Engineer: The target is a Gcp-like domain-containing protein from Bacteria candidate phyla: MIFIINTATQGATSVALIKGDSFYKKTVAGKESGKILVLLDNLLKKVKAKKEDLTGVVVVSGPGPFTSVRQGVVVANALARLLNIPIIGVRAEEFNLDKKSVADYEAKLKKVKAGKIVLPFYDREPNITKPKVSI

The starting antibody Fv, numbered sequentially along each chain, is: VH: QVQLVQSGSEVKKPGASVKVSCKASGYTFRIHALSWVRQAPGQGLEWMGWIVPNDGDPKYGNNLQGRVTVTTDTSTATAYMEVRSLTSDDTAVYYCARFFSGGGYTGLDVWGQGTLVTVSS VL: DVVMTQSPLSLPVTLGQPASISCRSSQSLVDDDGIDLLNWFQQRPGQSPRRLIYKGSPDKSGVPDRFSGSGSGTTFTLKISRVEAEDVGIYYCMQHLDYVYTFGQGTKVEIK

Folding the sequences together gives this model.
Amino acid sequence: MIFIINTATQGATSVALIKGDSFYKKTVAGKESGKILVLLDNLLKKVKAKKEDLTGVVVVSGPGPFTSVRQGVVVANALARLLNIPIIGVRAEEFNLDKKSVADYEAKLKKVKAGKIVLPFYDREPNITKPKVSI
Amino acid sequence: QVQLVQSGSEVKKPGASVKVSCKASGYTFRIHALSWVRQAPGQGLEWMGWIVPNDGDPKYGNNLQGRVTVTTDTSTATAYMEVRSLTSDDTAVYYCARFFSGGGYTGLDVWGQGTLVTVSS
Amino acid sequence: DVVMTQSPLSLPVTLGQPASISCRSSQSLVDDDGIDLLNWFQQRPGQSPRRLIYKGSPDKSGVPDRFSGSGSGTTFTLKISRVEAEDVGIYYCMQHLDYVYTFGQGTKVEIK
Repeated sequence: MIFIINTATQGATSVALIKGDSFYKKTVAGKESGKILVLLDNLLKKVKAKKEDLTGVVVVSGPGPFTSVRQGVVVANALARLLNIPIIGVRAEEFNLDKKSVADYEAKLKKVKAGKIVLPFYDREPNITKPKVSI
Repeated sequence: QVQLVQSGSEVKKPGASVKVSCKASGYTFRIHALSWVRQAPGQGLEWMGWIVPNDGDPKYGNNLQGRVTVTTDTSTATAYMEVRSLTSDDTAVYYCARFFSGGGYTGLDVWGQGTLVTVSS
Repeated sequence: DVVMTQSPLSLPVTLGQPASISCRSSQSLVDDDGIDLLNWFQQRPGQSPRRLIYKGSPDKSGVPDRFSGSGSGTTFTLKISRVEAEDVGIYYCMQHLDYVYTFGQGTKVEIK
């Protein structure tokens, strides 16, 4: 069973548990990125599983909101270390939550030893912040 | 340049449905939440819901769940909002708006031009 | 849901004079980073809402300098230092603390 963390979406925080072919998802407001472990506990209760049943962690490494990406990556690394399980990072623009992508993530997780960490990917704020300019 | 371009105005009969599109350009569509907001004539703004394009998990206002469906097509960078079982109370301008966080701002930053839906017998 | 209350609902002003719009939330809008999750929008007649200012920033993001915002927590104020004819319209505050967003009722600004 793998746990997927996406705190890189602007306006939302999303988590998923993948149990067999089943996807158990939860999406909350972006400011809730500090509540990832509460969301995990809720999903674990829903599927009647324990955190020790986790075999891997997938985290969206960015780019995205700085604080939220940092929080998601830190929690993902801490969880993987606590449980002694592998972790992988996925860029936000490449992340998908579908059967094909998840099968790829599971395959990649089998090739990663426990103890590896994921680093956040940060984008700079160039002149592109012009979204505040009215048309 | 960041833009949200909506489909054109529509006139519908009571009991019909309407589907409004919102085409995004100038940014990475899949990493921003997108909201739908409506405004009846002479009334204030009413938030209807939002969706995260990359996970397809919409959220709705408490009074709208059941008749409203929000979806996305990430391959075309387009969001859709459908209202079923229309009544005259659904006559409004419907807006899409992007969530953005950056440069000291967080919230809705870019709005579509609006789509007038008129429901009349 | 978080209730947003604007006052006044109607604001007739004289050209060149200041205007002030109040917005109050039923609970604190501050996040863990000390950011107030409140937006102001301007809607000119027949137009889409337009983003104004964020948390009283002296921001030059295409919004005229005469617009400023202040306040924190549950009470917020939008000020126009010198009202111009183009400022006619309806002004809304909106909170996005949780995944259910809510707007104030709107304040209609008119030239008297």

Analyst: Every structure here, and every gain, loss or lack of change, is computed rather than measured.

Engineer: The first variant pairs heavy V52N with light L37Y. What do those residues touch?

Analyst: Heavy V52, in CDR-H2, rests against target T9, and light L37, in CDR-L1, against target K31. Predicted affinity falls, so the starting sequence remains the working design. The tyrosine still meets K31, but the antibody repositions and the asparagine trades T9 for target A12 and T27. Losing valine's nonpolar fit may be the cost.

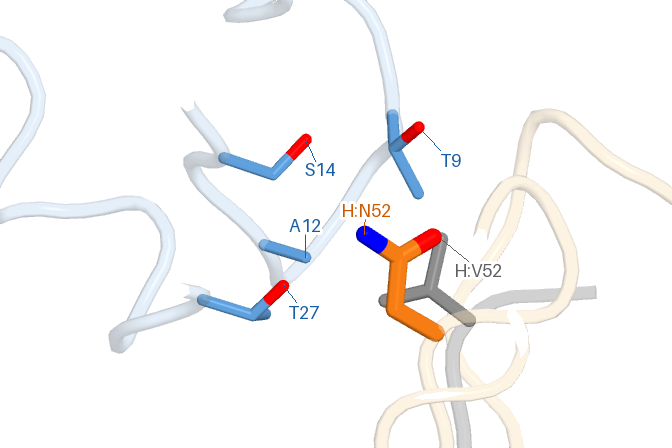
Heavy V52N near target T9, A12, S14 and T27, with the old side chain gray, the new one orange and target residues blue. Each close-up shows one of several predicted models, with close polar atoms joined by dashes; the text follows the consensus of the predictions, so the two can differ.

Engineer: What about heavy R30S with heavy G103P?

Analyst: R30, in CDR-H1, hydrogen-bonds to target N96 and the backbone of E93 and F95. G103, in CDR-H3, has no lasting contact. The pair is predicted to be severely damaging and is dropped. No reliable bound arrangement emerges. Serine lacks arginine's reach and proline restricts the loop, so either could be responsible.

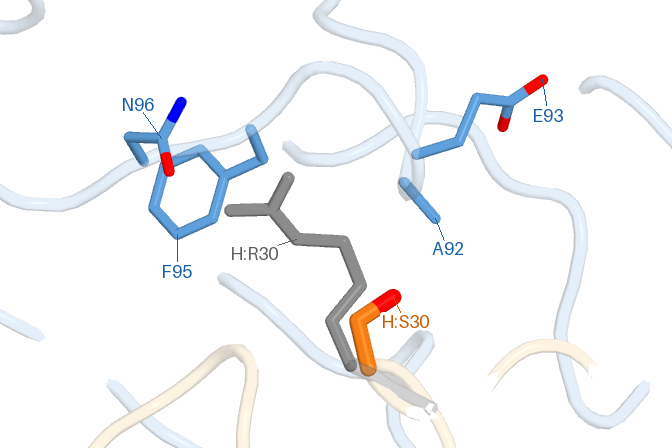
Heavy R30S, overlaid on the earlier design's pose, with target A92, E93, F95 and N96.

Engineer: And heavy I31Q with heavy D55I?

Analyst: I31 lies against target A92 and makes a backbone hydrogen bond with Q10. D55, in CDR-H2, hydrogen-bonds to target S14 and T27, and through its backbone to K25. Predicted binding is stronger, and this becomes the working design. Glutamine keeps the old contacts and bonds to the target P63 backbone. Isoleucine keeps the K25 bond and nestles against target S14, F95 and L97, a partly greasy patch that probably suits it better than a charge.

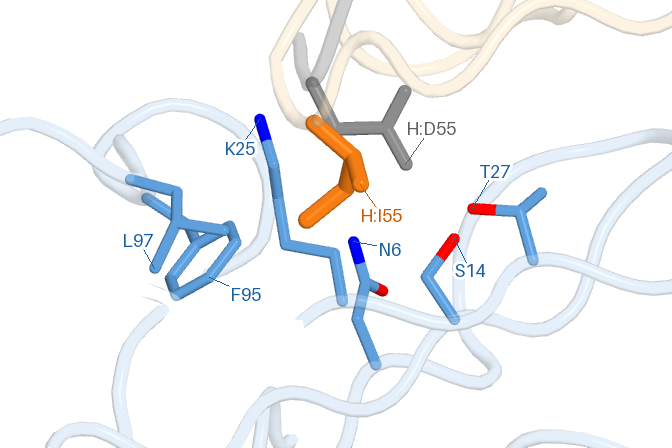
Heavy D55I with target S14, K25, T27, F95 and L97.

Engineer: What happens with heavy A33S and heavy I55D?

Analyst: A33 touches target G11 and bonds backbone to backbone with Q10, while I55 covers that greasy patch. These mutations are expected to hurt, so neither is kept. Serine adds a bond to the Q10 backbone, and aspartate regains S14 but gives up target F95 and L97. That again suggests nonpolar contact matters at heavy 55.

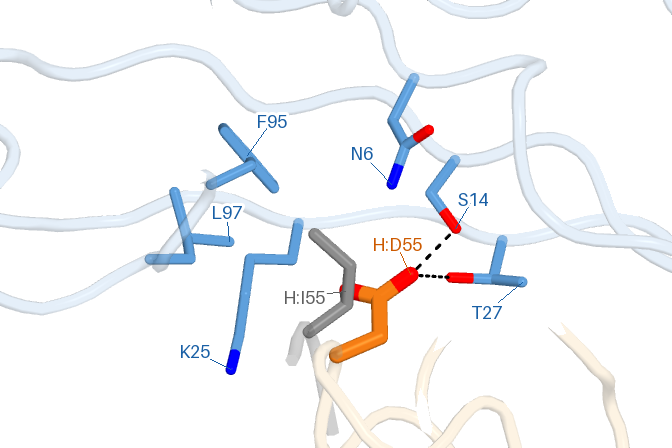
Heavy I55D with target S14, K25, T27, F95 and L97.

Engineer: How does heavy N54S fare alone?

Analyst: N54, in CDR-H2, leans on target F95 and shares a backbone hydrogen bond with target L97. Serine is predicted to be tolerated, without displacing the working design. It preserves those contacts and adds a hydrogen bond to target N6, which seems to bring no net gain.

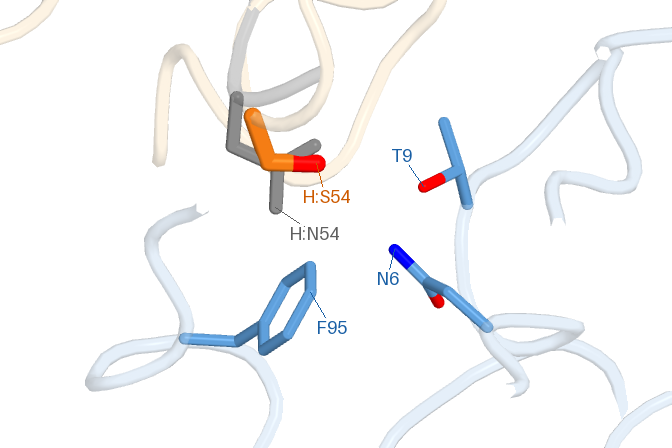
Heavy N54S with target N6, T9 and F95.

Engineer: What of heavy D57E with light Y54F?

Analyst: Heavy D57 sits snugly against target T27, hydrogen-bonding to its side chain and backbone. Light Y54 is a framework residue without steady contact. The variant is predicted to bind more weakly and is set aside. Glutamate keeps the bonds but loses the close fit, and heavy N54 loses its bond to target L97. The longer side chain may crowd the loop, while the phenylalanine stays off the target.

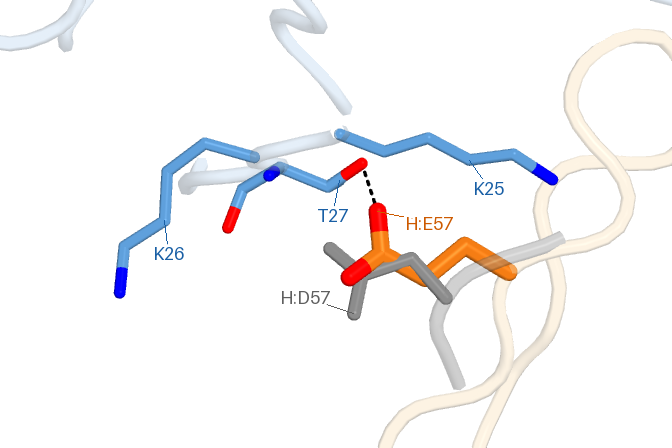
Heavy D57E with target K25, K26 and T27.

Engineer: And heavy N54M with heavy K59N?

Analyst: N54 has its contacts with target F95 and L97. K59 lies along target T27 and bonds to its backbone, near the like charge of K26. Predicted affinity is about unchanged, and the working design stays. The antibody resettles, with methionine against target T9, A92 and F95 and asparagine only grazing T27. A nonpolar gain may offset the lost bonds.

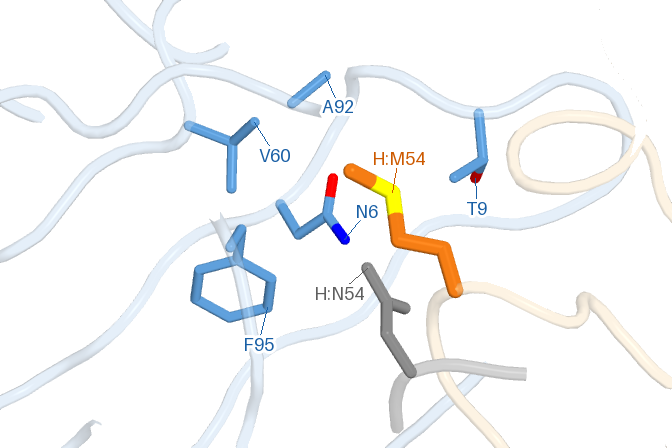
Heavy N54M with target N6, T9, V60, A92 and F95.

Engineer: What does heavy N54R do?

Analyst: It replaces the same asparagine beside target F95. Predicted binding is far weaker, so it is discarded. No dependable complex is modelled. Since methionine can be accommodated, arginine's charge and extra bulk are the likely problem.

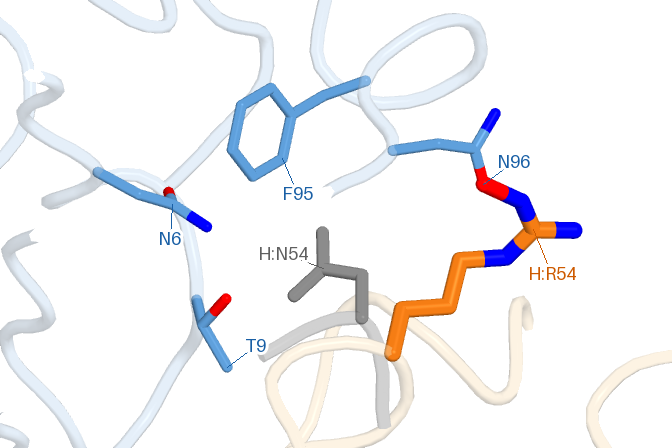
Heavy N54R with target N6, T9, F95 and N96.

Engineer: How about heavy H32Q with light Y54S?

Analyst: Heavy H32, in CDR-H1, presses against target Q10, while light Y54 makes no regular contact. Predicted affinity falls, and we keep neither. The antibody moves, neither new residue engages the target, and heavy Q31 loses its bonds to target Q10 and P63. The histidine ring may help seat this loop, though the framework mutation could also contribute.

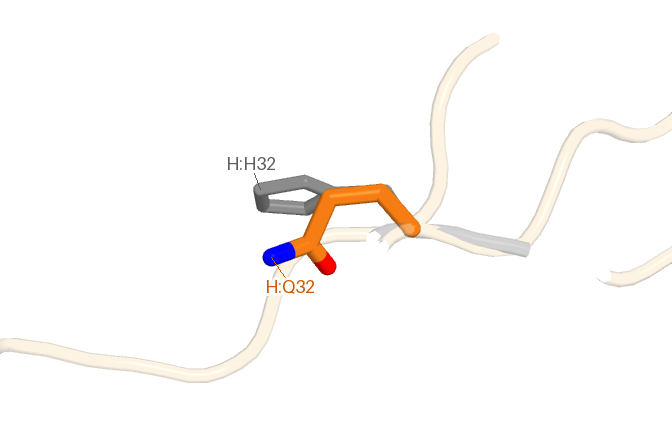
Heavy H32Q, with the old binder overlaid on the new pose and no target residue close enough to draw.

Engineer: And heavy N54V?

Analyst: Again the starting point is asparagine, touching target F95 and bonded to target L97. Valine is predicted to be advantageous and enters the working design. It keeps F95 but loses the L97 bond. As the antibody adjusts, heavy R30 switches from the backbone of target E93 to A92, and heavy Q31 releases target P63. A compact nonpolar group probably suits the F95 ring.

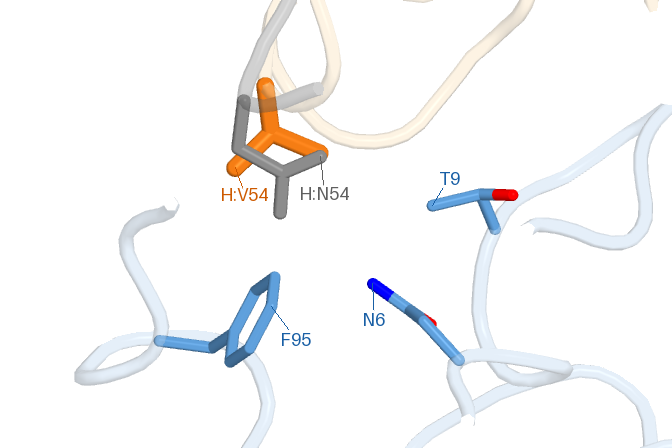
Heavy N54V with target N6, T9 and F95.

Engineer: What about heavy G56P in the same loop?

Analyst: G56 only brushes target K25. Proline is expected to hurt, so glycine stays. The new residue takes over the backbone bond to K25 from heavy I55, while heavy D57 loses a bond to target T27 and heavy R30 its bond to target A92. This turn may need glycine's flexibility.

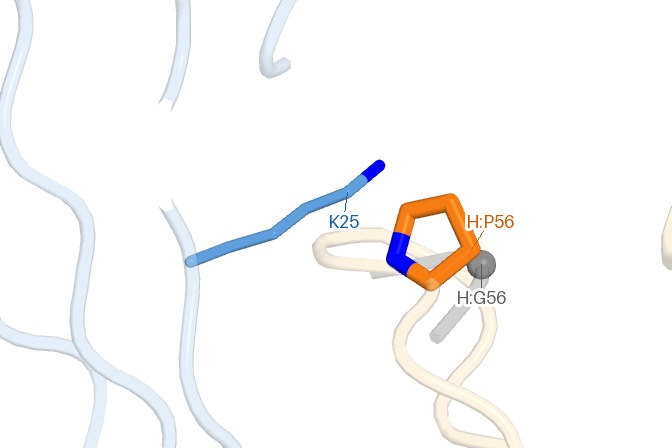
Heavy G56P with target K25.

Engineer: And heavy G103A with light Y101F?

Analyst: Heavy G103 has no persistent contact, and light Y101, in CDR-L3, just skims target G11. The variant is predicted to bind far more weakly and is rejected. Neither replacement holds the target, and the contacts don't explain so large a drop. Glycine or the tyrosine hydroxyl may support the loops' shape.

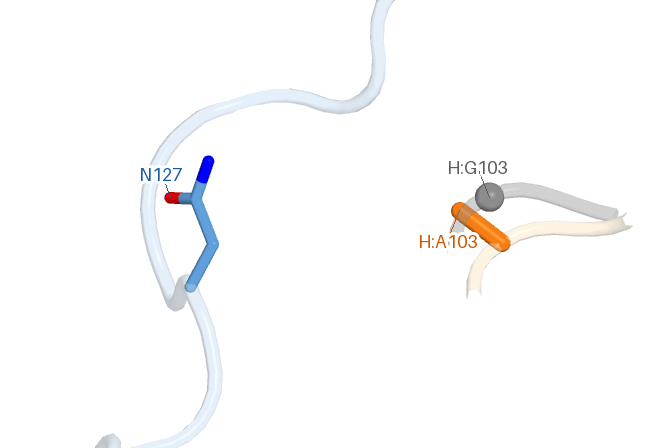
Heavy G103A with target N127.

Engineer: What comes of light I35K with light L37F?

Analyst: In the working design, neither CDR-L1 residue steadily touches the target. Predicted affinity rises, and both are carried forward. The antibody realigns, phenylalanine lies against target G30 and K31, and light L97 gains contact and a backbone bond with K31. The ring plausibly covers this loop better than leucine, so the earlier tyrosine variant may have suffered from heavy V52N. Light K35 stays off the target, and its share is unknown.

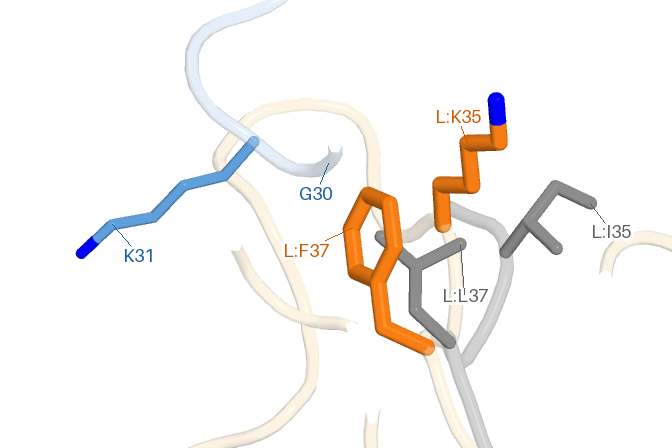
Light L37F and light I35K with target G30 and K31.

Engineer: And heavy Q31T with light F37A?

Analyst: Heavy Q31 now bonds to the backbone of target A8 and Q10, and light F37 covers target G30 and K31. Predicted binding is weaker, so the working design stands. Threonine keeps Q10 but loses A8, alanine makes no firm contact, and light L97 loses its bond to K31. Both replacements are probably too short.

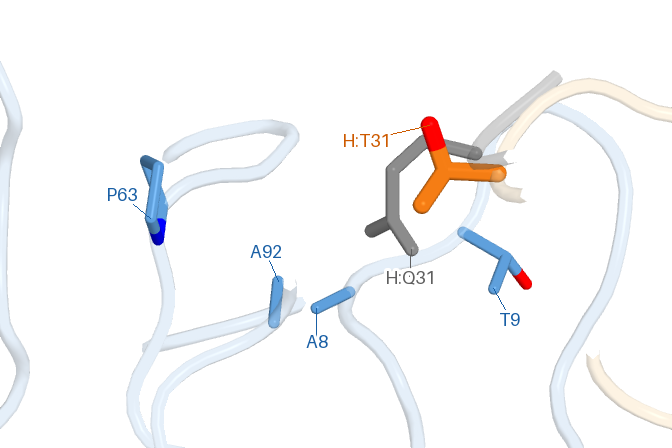
Heavy Q31T with target A8, T9, P63 and A92.

Engineer: Which design is best overall?

Analyst: The one with heavy I31Q, N54V and D55I plus light I35K and L37F. It has a confidently modelled interface and is predicted to bind far more tightly than the start: VH: QVQLVQSGSEVKKPGASVKVSCKASGYTFRQHALSWVRQAPGQGLEWMGWIVPVIGDPKYGNNLQGRVTVTTDTSTATAYMEVRSLTSDDTAVYYCARFFSGGGYTGLDVWGQGTLVTVSS VL: DVVMTQSPLSLPVTLGQPASISCRSSQSLVDDDGKDFLNWFQQRPGQSPRRLIYKGSPDKSGVPDRFSGSGSGTTFTLKISRVEAEDVGIYYCMQHLDYVYTFGQGTKVEIK

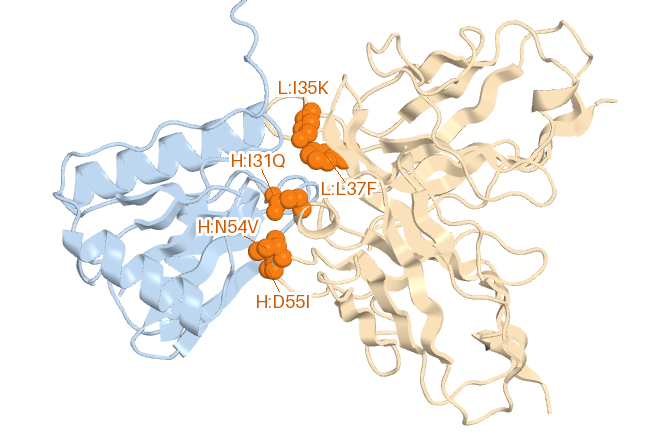
The whole final complex, with the target pale blue, the binder pale orange and side chains that differ from the start as orange spheres.

Engineer: So what does this target want from a binder?

Analyst: The predictions favor holding the target's A8 to A12 loop with backbone bonds from heavy Q31, A33 and S101, supported by rings at heavy H32, W50 and F99. They favor long polar side chains at heavy 30 and 31, with arginine reaching target A92, F95 and N96. Heavy 52, 54 and 55 suit branched nonpolar residues against target T9, F95 and S14. A short acid at heavy 57 fits target T27, and phenylalanine at light 37 covers target G30 and K31, with light L97 alongside.

They argue against arginine at heavy 54, proline at heavy 56 and, less directly, aspartate at heavy 55 or replacing heavy G103. Most mutations come in pairs, so the evidence is clearest at heavy 54, where nonpolar fit appears to count for more than an extra hydrogen bond.